# Side chains at the interface of a nanobody and an addiction module killer protein

Our target is the addiction module killer protein from Bacteroidales.

Here is its sequence: MEINFKEIYLRDLYEKGKADKKHRFQPQIIKRYIRVIDLMVNEDNVLGLTKYNSLNYEHLSGNKEGLSSVRVNDQYRIEFEEEIEDGKTIATICNITELSNHYK

And here is the starting nanobody, numbered sequentially along the chain: EVQLVESGGGLVQPGGSLRLSCAASGFTISDAFMSWVRQAPGKGLEWIGRIKPSGTTNYNPSLKSLVTISRDNSKNTLYLQMNSLRAEDTATYYCATIVFLSEGTIKKYWGQGTTVTVSS

In silico complex, binder last:
């Protein structure tokens, strides 16, 4: 799949493995974030995410309706928007919006 | 446009060595994650290793002693050195990249592959 990072800190976490001062994460969370992004980029579409029970891929509801998420650990999820390319019926683009603490 | 072209495959005797090349165009390899992957006939894909923009390499532990990944940034070319080749190393070898496109986008691209046959 194509992965777009909507915020620069999300790209820097993946590319550089480093958090900035505004978005602080423990090293183990950064490592898991990178692994999950790697899994996502290697899949053809969002249905590929369902192969991994630990990801707990789901569509969000309520005030976050229109977003999807995958699990990083017990505390963190990656939130993203899905896009369907022309001529497709399943999303092949993920727009990463937040590495979110799920206690919110 | 992003292109990856593998070369250097062929027939080699057991115990021999071979260096594969992957010529990249449309991006700078020192800015990308570059990987080697192989597929033996009738088998699934097997990850060999990766080189990051920093120059740091990571290898499949089962292959680590047999392979070396390097690059020549002036030629925009990735290399796979393979030593002590055996019949089980017979496969199609692919290079792959995760390219950092403008505006925070990443996408994966594959080469066409080069075939290595290890046979006496």
């Amino acid at each position: 799949m194509e992965i777009n990072f909507k915020e620069i800190y999300l790209r820097d976490l993946y590319e550089k493995g480093k958090a900035d001062k505004k978005h602080r994460f423990q090293p183990q969370i950064i490592k898991r974030y990178i692994r999950v992004i790697d899994l996502m980029v290697n899949e053809d579409n969002v249905l590929g995410l369902t192969k991994y029970n630990s990801l707990n891929y789901e569509h969000l509801s309520g005030n976050k309706e229109g977003l999807s998420s995958v699990r990083v650990n017990d505390q963190y999820r990656i939130e993203f928007e899905e896009e369907i390319e022309d001529g497709k019926t399943i999303a092949t683009i993920c727009n990463i919006t937040e590495l979110s603490n799920h206690y919110k | 446009e992003v292109q990856l072209v593998e070369s250097g495959g062929g027939l080699v005797q057991p115990g021999g060595s071979l260096r594969l090349s992957c010529a990249a165009s449309g991006f700078t390899i020192s800015d990308a994650f570059m990987s080697w992957v192989r597929q033996a006939p009738g088998k699934g894909l097997e990850w060999i290793g990766r080189i990051k923009p920093s120059g740091t390499t990571n290898y499949n532990p089962s292959l680590k002693s047999l392979v070396t990944i390097s690059r020549d940034n002036s030629k925009n070319t990735l290399y796979l050195q393979m030593n002590s080749l055996r019949a089980e190393d017979t496969a199609t070898y692919y290079c792959a990249t995760i390219v950092f496109l403008s505006e925070g986008t990443i996408k994966k691209y594959w080469g066409q592959g080069t075939t290595v046959t290890v046979s006496s």

Every structure and effect you will meet is a prediction, and none rests on a binding measurement.

## CDR3 and CDR1 along the target's helices

We begin in the nanobody's CDR3 with L101P, which ranks worse than the starting design. L101 only grazes the target's R11, yet with proline the complex can no longer be placed with confidence. So small a contact hardly explains that. Proline restricts the backbone and removes an amide hydrogen, so perhaps the shape of the loop suffers.

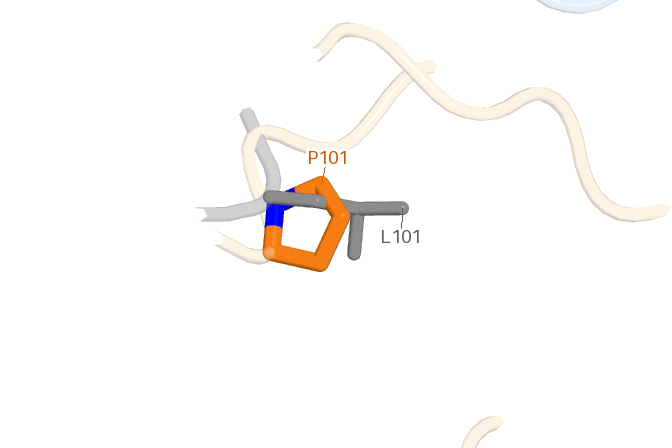
L101P, with the old side chain in gray and the new one in orange; target residues, blue in the close-ups, are too distant to appear here. These views use one predicted model apiece and draw its polar contacts as dashes; the description keeps to bonds found in a majority of the models.

Further along CDR3, K108F also ranks worse. The lysine donates a hydrogen bond to the target's N42, whereas the phenylalanine variant has no dependable pose. We can guess that a rigid ring fits this spot less easily than a slender, flexible chain.

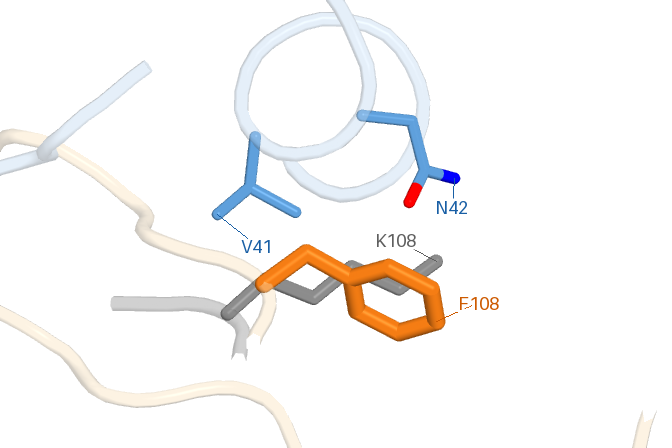
K108F laid onto the earlier design's pose, beside target residues V41 and N42.

Now to CDR1, where F33N lowers the ranking. F33 rests against the target's Y14, one aromatic ring on another. Asparagine is smaller and polar, and probably cannot cover the tyrosine in the same way, though the variant's placement is too uncertain to show us.

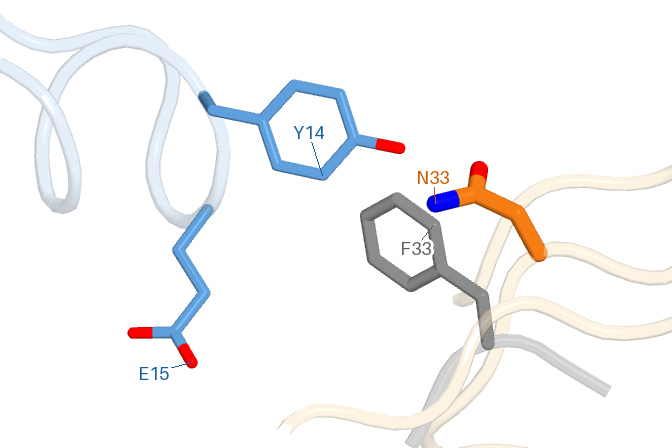
F33N with the target's Y14 and E15.

Back in CDR3, the substitution F100D ranks worse. F100 lies against both Y14 and E15 of the target. Aspartate gives up that broad surface and would bring a negative charge close to a glutamate. Either change could be why no convincing complex emerges.

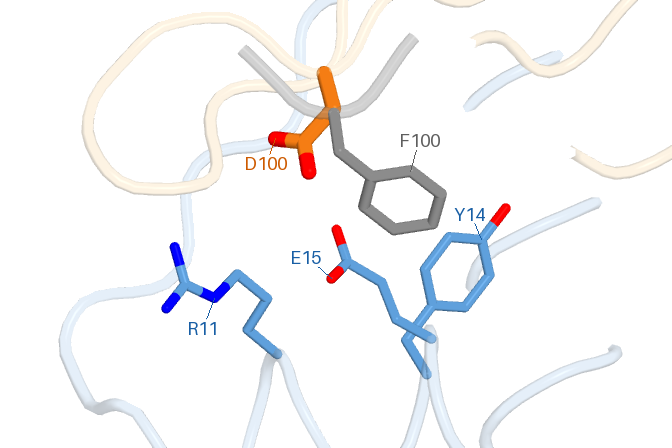
F100D near target residues R11, Y14 and E15.

## CDR3, from the target's strand to V41 and N42

The next round brings G104L, and it ranks far better. The glycine makes a backbone hydrogen bond with the backbone of F5, in a strand of the target. Leucine keeps that bond and adds a side chain that nestles against the target's F5 and I8. The likely benefit is burial of hydrophobic surface that glycine cannot reach.

The neighbors adjust too. The nanobody's E103 gains contact with the target's I8 and a salt bridge to R11, and its K108 settles against N42, while its F100 loses contact with Y14. This design becomes the parent sequence, the one on which we make the next substitution.

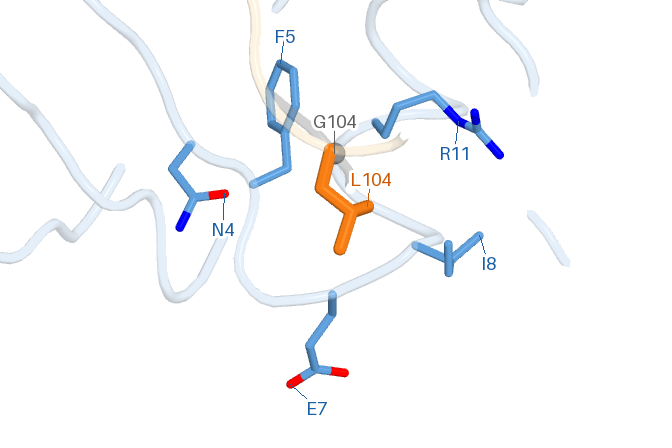
G104L among the target's N4, F5, E7, I8 and R11.

On that parent sequence, K108M ranks better. The lysine both touches the target's N42 and hydrogen bonds to it. Methionine gives up the bond, keeps the touch and also reaches V41, plausibly because a flexible, nonpolar chain suits the valine.

Meanwhile, the nanobody's framework residue W110 takes over as hydrogen bond partner to N42. Its I98 gains contact with the target's Y14 and its L104 with R11, while its E103 slips off I8. We carry M108 forward with L104.

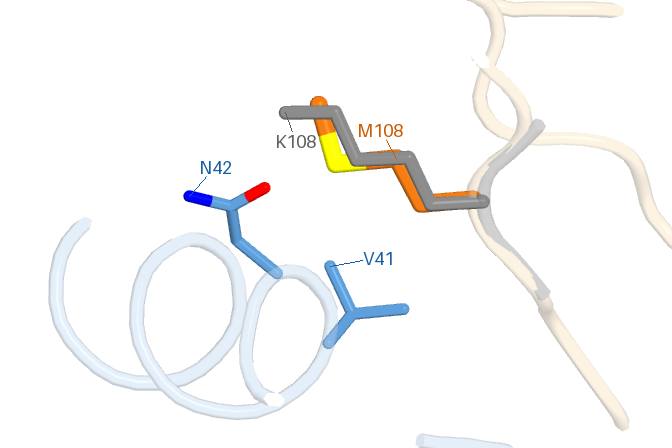
K108M next to V41 and N42 of the target.

Near the start of CDR3, I98Y ranks far worse than the new parent sequence. The isoleucine spans the target's Y14 and V41, and with tyrosine we lose any reliable picture of the complex. A space that suits a compact aliphatic group may be too tight for a long ring tipped with a hydroxyl.

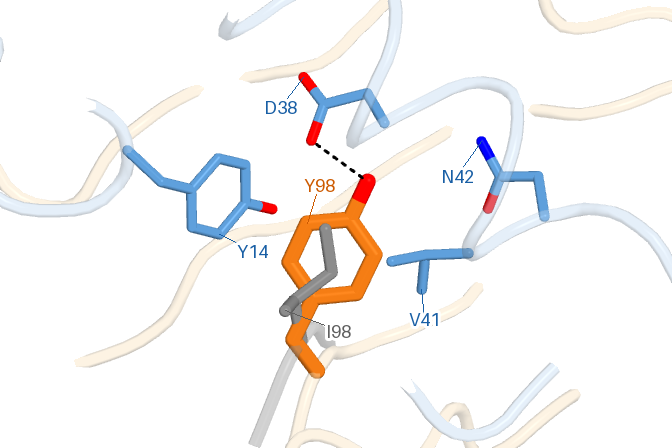
I98Y with target residues Y14, D38, V41 and N42.

With K107I, also in CDR3, the ranking is far worse. The lysine only brushes the target's M1 and V41, and isoleucine does make contact with E2. But look elsewhere: the nanobody's F33 comes away from Y14 and E15, and its L104 from F5. The local gain seems to come with a shift that loosens the wider interface.

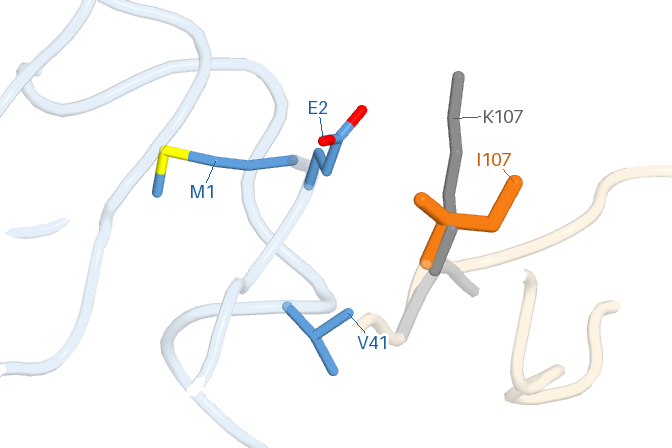
K107I alongside the target's M1, E2 and V41.

## Around the target's Y14 and F5

We return to CDR1 for F33M, which ranks far worse. In the parent sequence, F33 leans on both Y14 and E15 of the target. Methionine is hydrophobic too, yet the variant finds no trustworthy pose. That suggests the flat shape of the ring matters along with its nonpolar character.

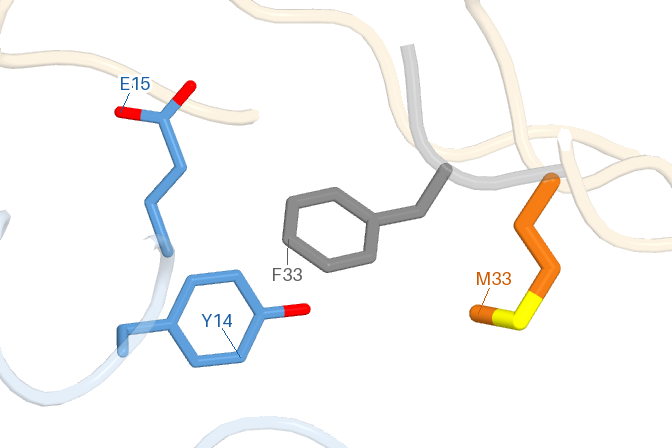
F33M beside target residues Y14 and E15.

In CDR3, L104H comes out far worse in the ranking. Besides its backbone bond, the leucine contacts the target's F5, I8 and R11. Histidine could in principle make the same backbone bond, but its polar ring is probably a poor match for this largely nonpolar patch, and the docking becomes uncertain.

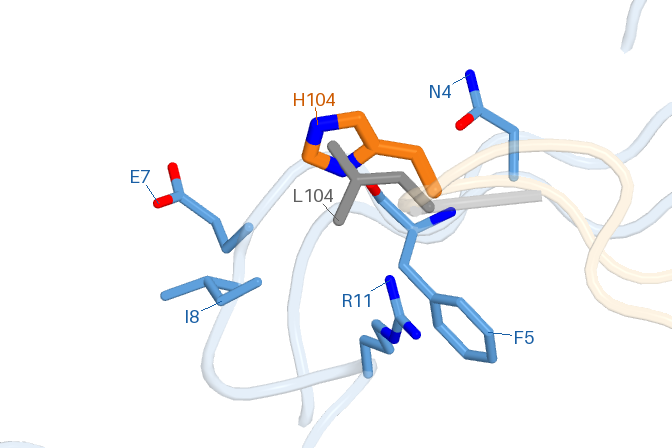
L104H with N4, F5, E7, I8 and R11 of the target.

The substitution I98R likewise ranks far worse. Where isoleucine fits between the target's Y14 and V41, arginine leaves the complex poorly defined. Burying a charge is costly, but the neutral tyrosine also fares badly here, so excess size or polarity may be the shared problem.

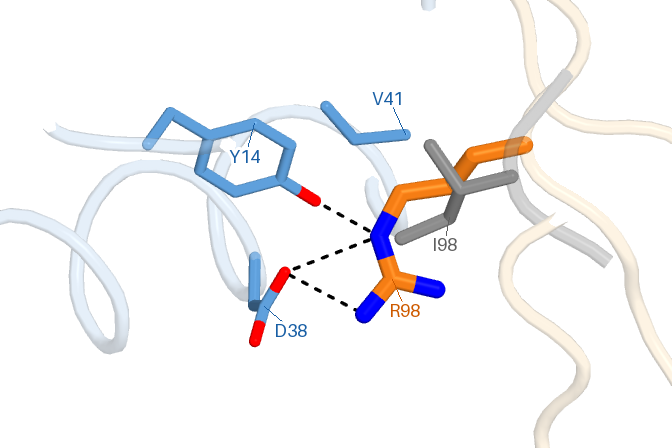
I98R near the target's Y14, D38 and V41.

## CDR2 and CDR1 beside the target's E15

This round takes us to CDR2, where P53N ranks far better. The proline has no consistent contact with the target, while asparagine forms a hydrogen bond to its E15. An amide side chain is a natural donor for a carboxylate, so the bond is a reasonable explanation, though freeing the backbone from proline may also help. N53 joins L104 and M108 in the parent sequence.

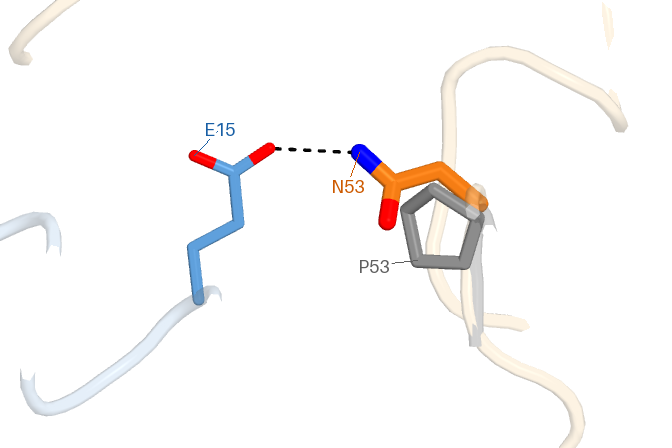
P53N and the target's E15.

At the same position, N53S ranks worse. The hydrogen bond to the target's E15 dwindles to a glancing contact. Serine can donate a hydrogen bond too, but it is shorter, so reach appears to matter. We keep the asparagine.

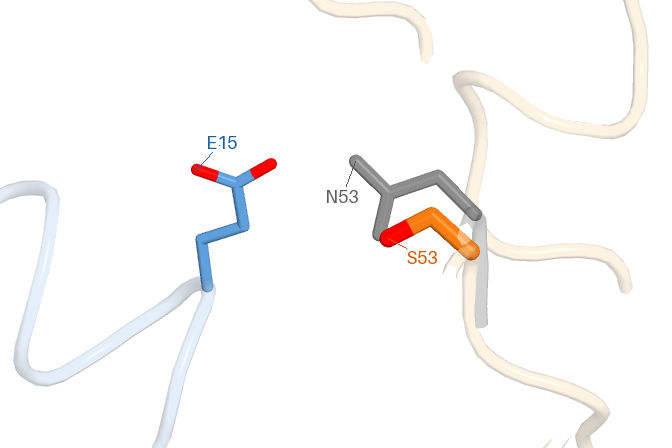
N53S beside target residue E15.

Over in CDR1, F33K gives a far worse ranking. The ring's contacts with the target's Y14 and E15 vanish, and although you might expect lysine to pair with that glutamate, it finds no lasting partner. The losses spread to the other loops: the nanobody's R50 loses its salt bridge to D38, its N53 the bond to E15, and its I98 the contact with Y14.

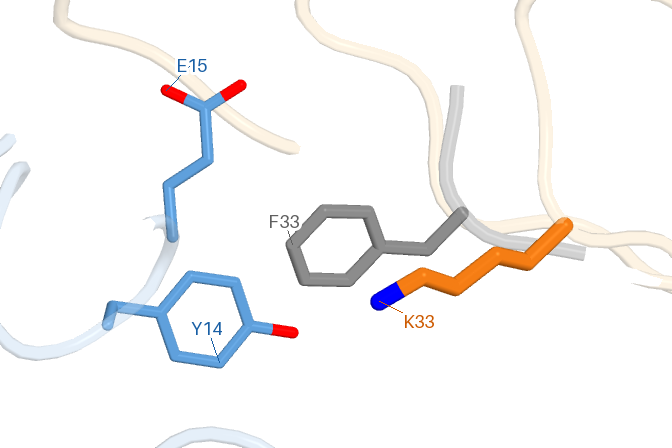
F33K with Y14 and E15 of the target.

F33I, too, ranks far worse. Isoleucine merely skims the target's Y14, where phenylalanine lies against both Y14 and E15. Put this beside asparagine, methionine and lysine, and the simplest reading is that the site favors a broad aromatic face, which none of them offers.

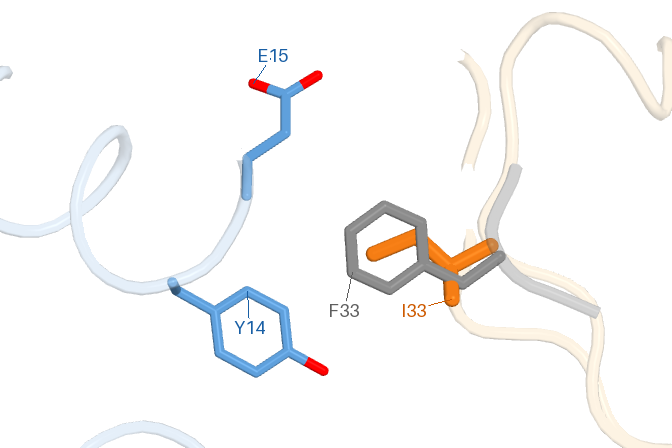
F33I next to the target's Y14 and E15.

## The target's N-terminus and acidic side chains

In CDR3, K107Y ranks far worse. The lysine has only faint contact with the target's M1 and V41, so the contacts do not explain why the tyrosine variant cannot be reliably docked. Both isoleucine and tyrosine remove a flexible, positive side chain near the target's E2, and that might be what counts.

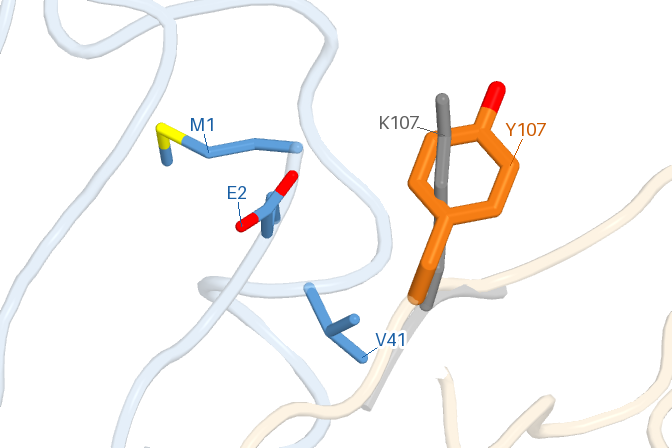
K107Y near target residues M1, E2 and V41.

Turning to CDR2, we find that R50H ranks far worse. The arginine forms a salt bridge with the target's D38. Histidine is shorter and mostly uncharged at neutral pH, so it presumably supplies neither the reach nor the charge, and no clear binding arrangement is predicted.

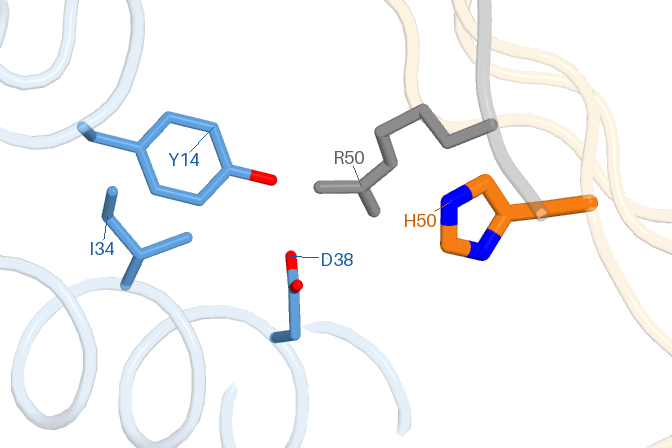
R50H with the target's Y14, I34 and D38.

Nearby, the charge reversal K52D ranks far worse. The lysine just reaches the target's E15, and aspartate holds no stable contact. The nanobody's N53 loses its bond to E15, its I98 the contact with Y14, and its W110 the bond to N42. Its framework residue W47 instead meets the target's D38, L39 and N42. Repulsion from E15 may be tipping the nanobody into a less favorable position.

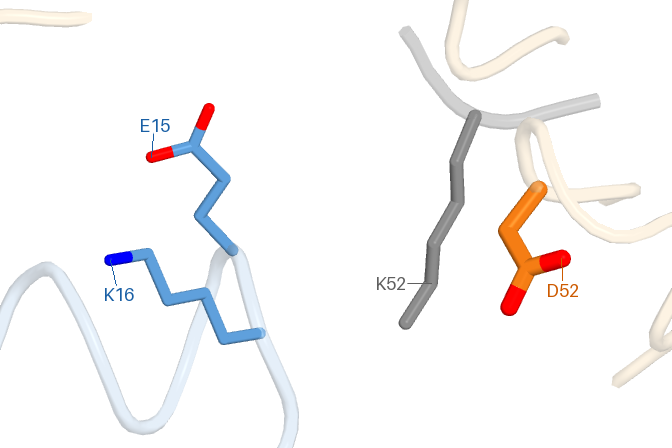
K52D beside E15 and K16 of the target.

In CDR3 again, I106H ranks far worse. I106 hydrogen bonds backbone to backbone with the target's I3, and its side chain sits among I3, F5, Y14 and V41, where strand and helices meet. With histidine, the pose is in doubt. A polar ring would probably struggle to satisfy its hydrogen bonding in so hydrophobic a pocket.

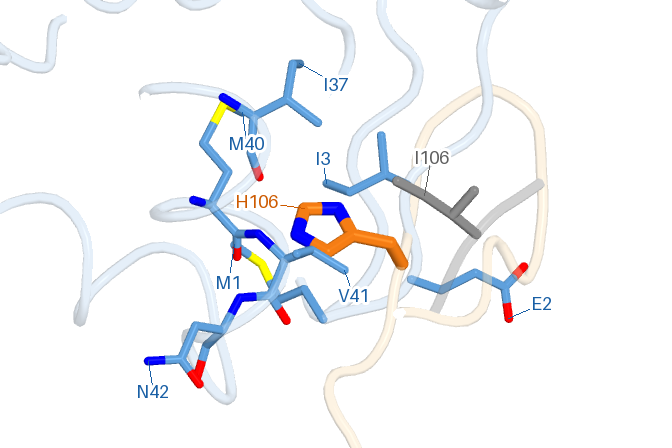
I106H laid onto the earlier design's pose, with target residues including I3, I37, M40 and V41.

## What this target wants from a binder

The best design overall carries P53N, G104L and K108M. It ranks far better than the start, and its interface is predicted with confidence.

Here is its sequence: EVQLVESGGGLVQPGGSLRLSCAASGFTISDAFMSWVRQAPGKGLEWIGRIKNSGTTNYNPSLKSLVTISRDNSKNTLYLQMNSLRAEDTATYYCATIVFLSELTIKMYWGQGTTVTVSS

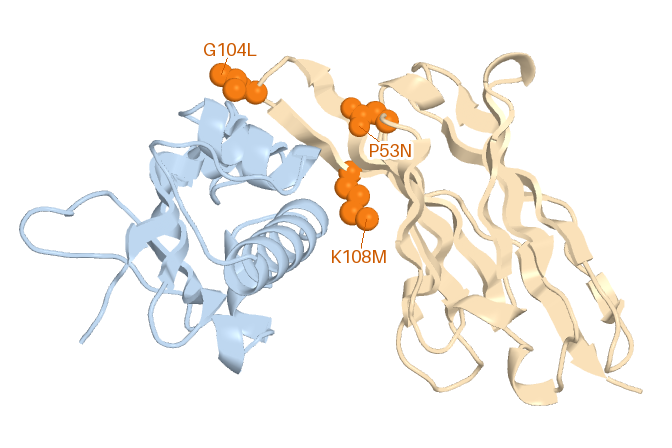
The whole final complex, with the target in pale blue, the nanobody in pale orange and the side chains that differ from the start as orange spheres.

So what do the predictions favor? First, a CDR3 that pairs with the target's strand, through backbone hydrogen bonds from L104 to F5 and from I106 to I3. Both nanobody positions do best with aliphatic side chains that cover the adjoining hydrophobic surface. Between them, T105 touches the target's E2 and hydrogen bonds to N4.

Second, they favor nonpolar cover of the proper shape for the target's Y14 and V41. The nanobody supplies aromatic rings at F33 and F100, both against Y14 and E15 in the final complex, a compact I98 between Y14 and V41, and a flexible M108 against V41 and N42.

Third, they favor polar partners with enough reach around that core. The nanobody's R50 and E103 form salt bridges with the target's D38 and R11, respectively, and its N53 and W110 hydrogen bond to E15 and N42.

On the nanobody, the predictions argue against bulky polar groups at 98, 104 and 106, giving up the rings at 33 and 100, shortening R50 or N53, and placing negative charge near the target's E15. They also counsel care with L101, K52 and K107: each makes little contact with the target, yet every substitution tried there ranks worse.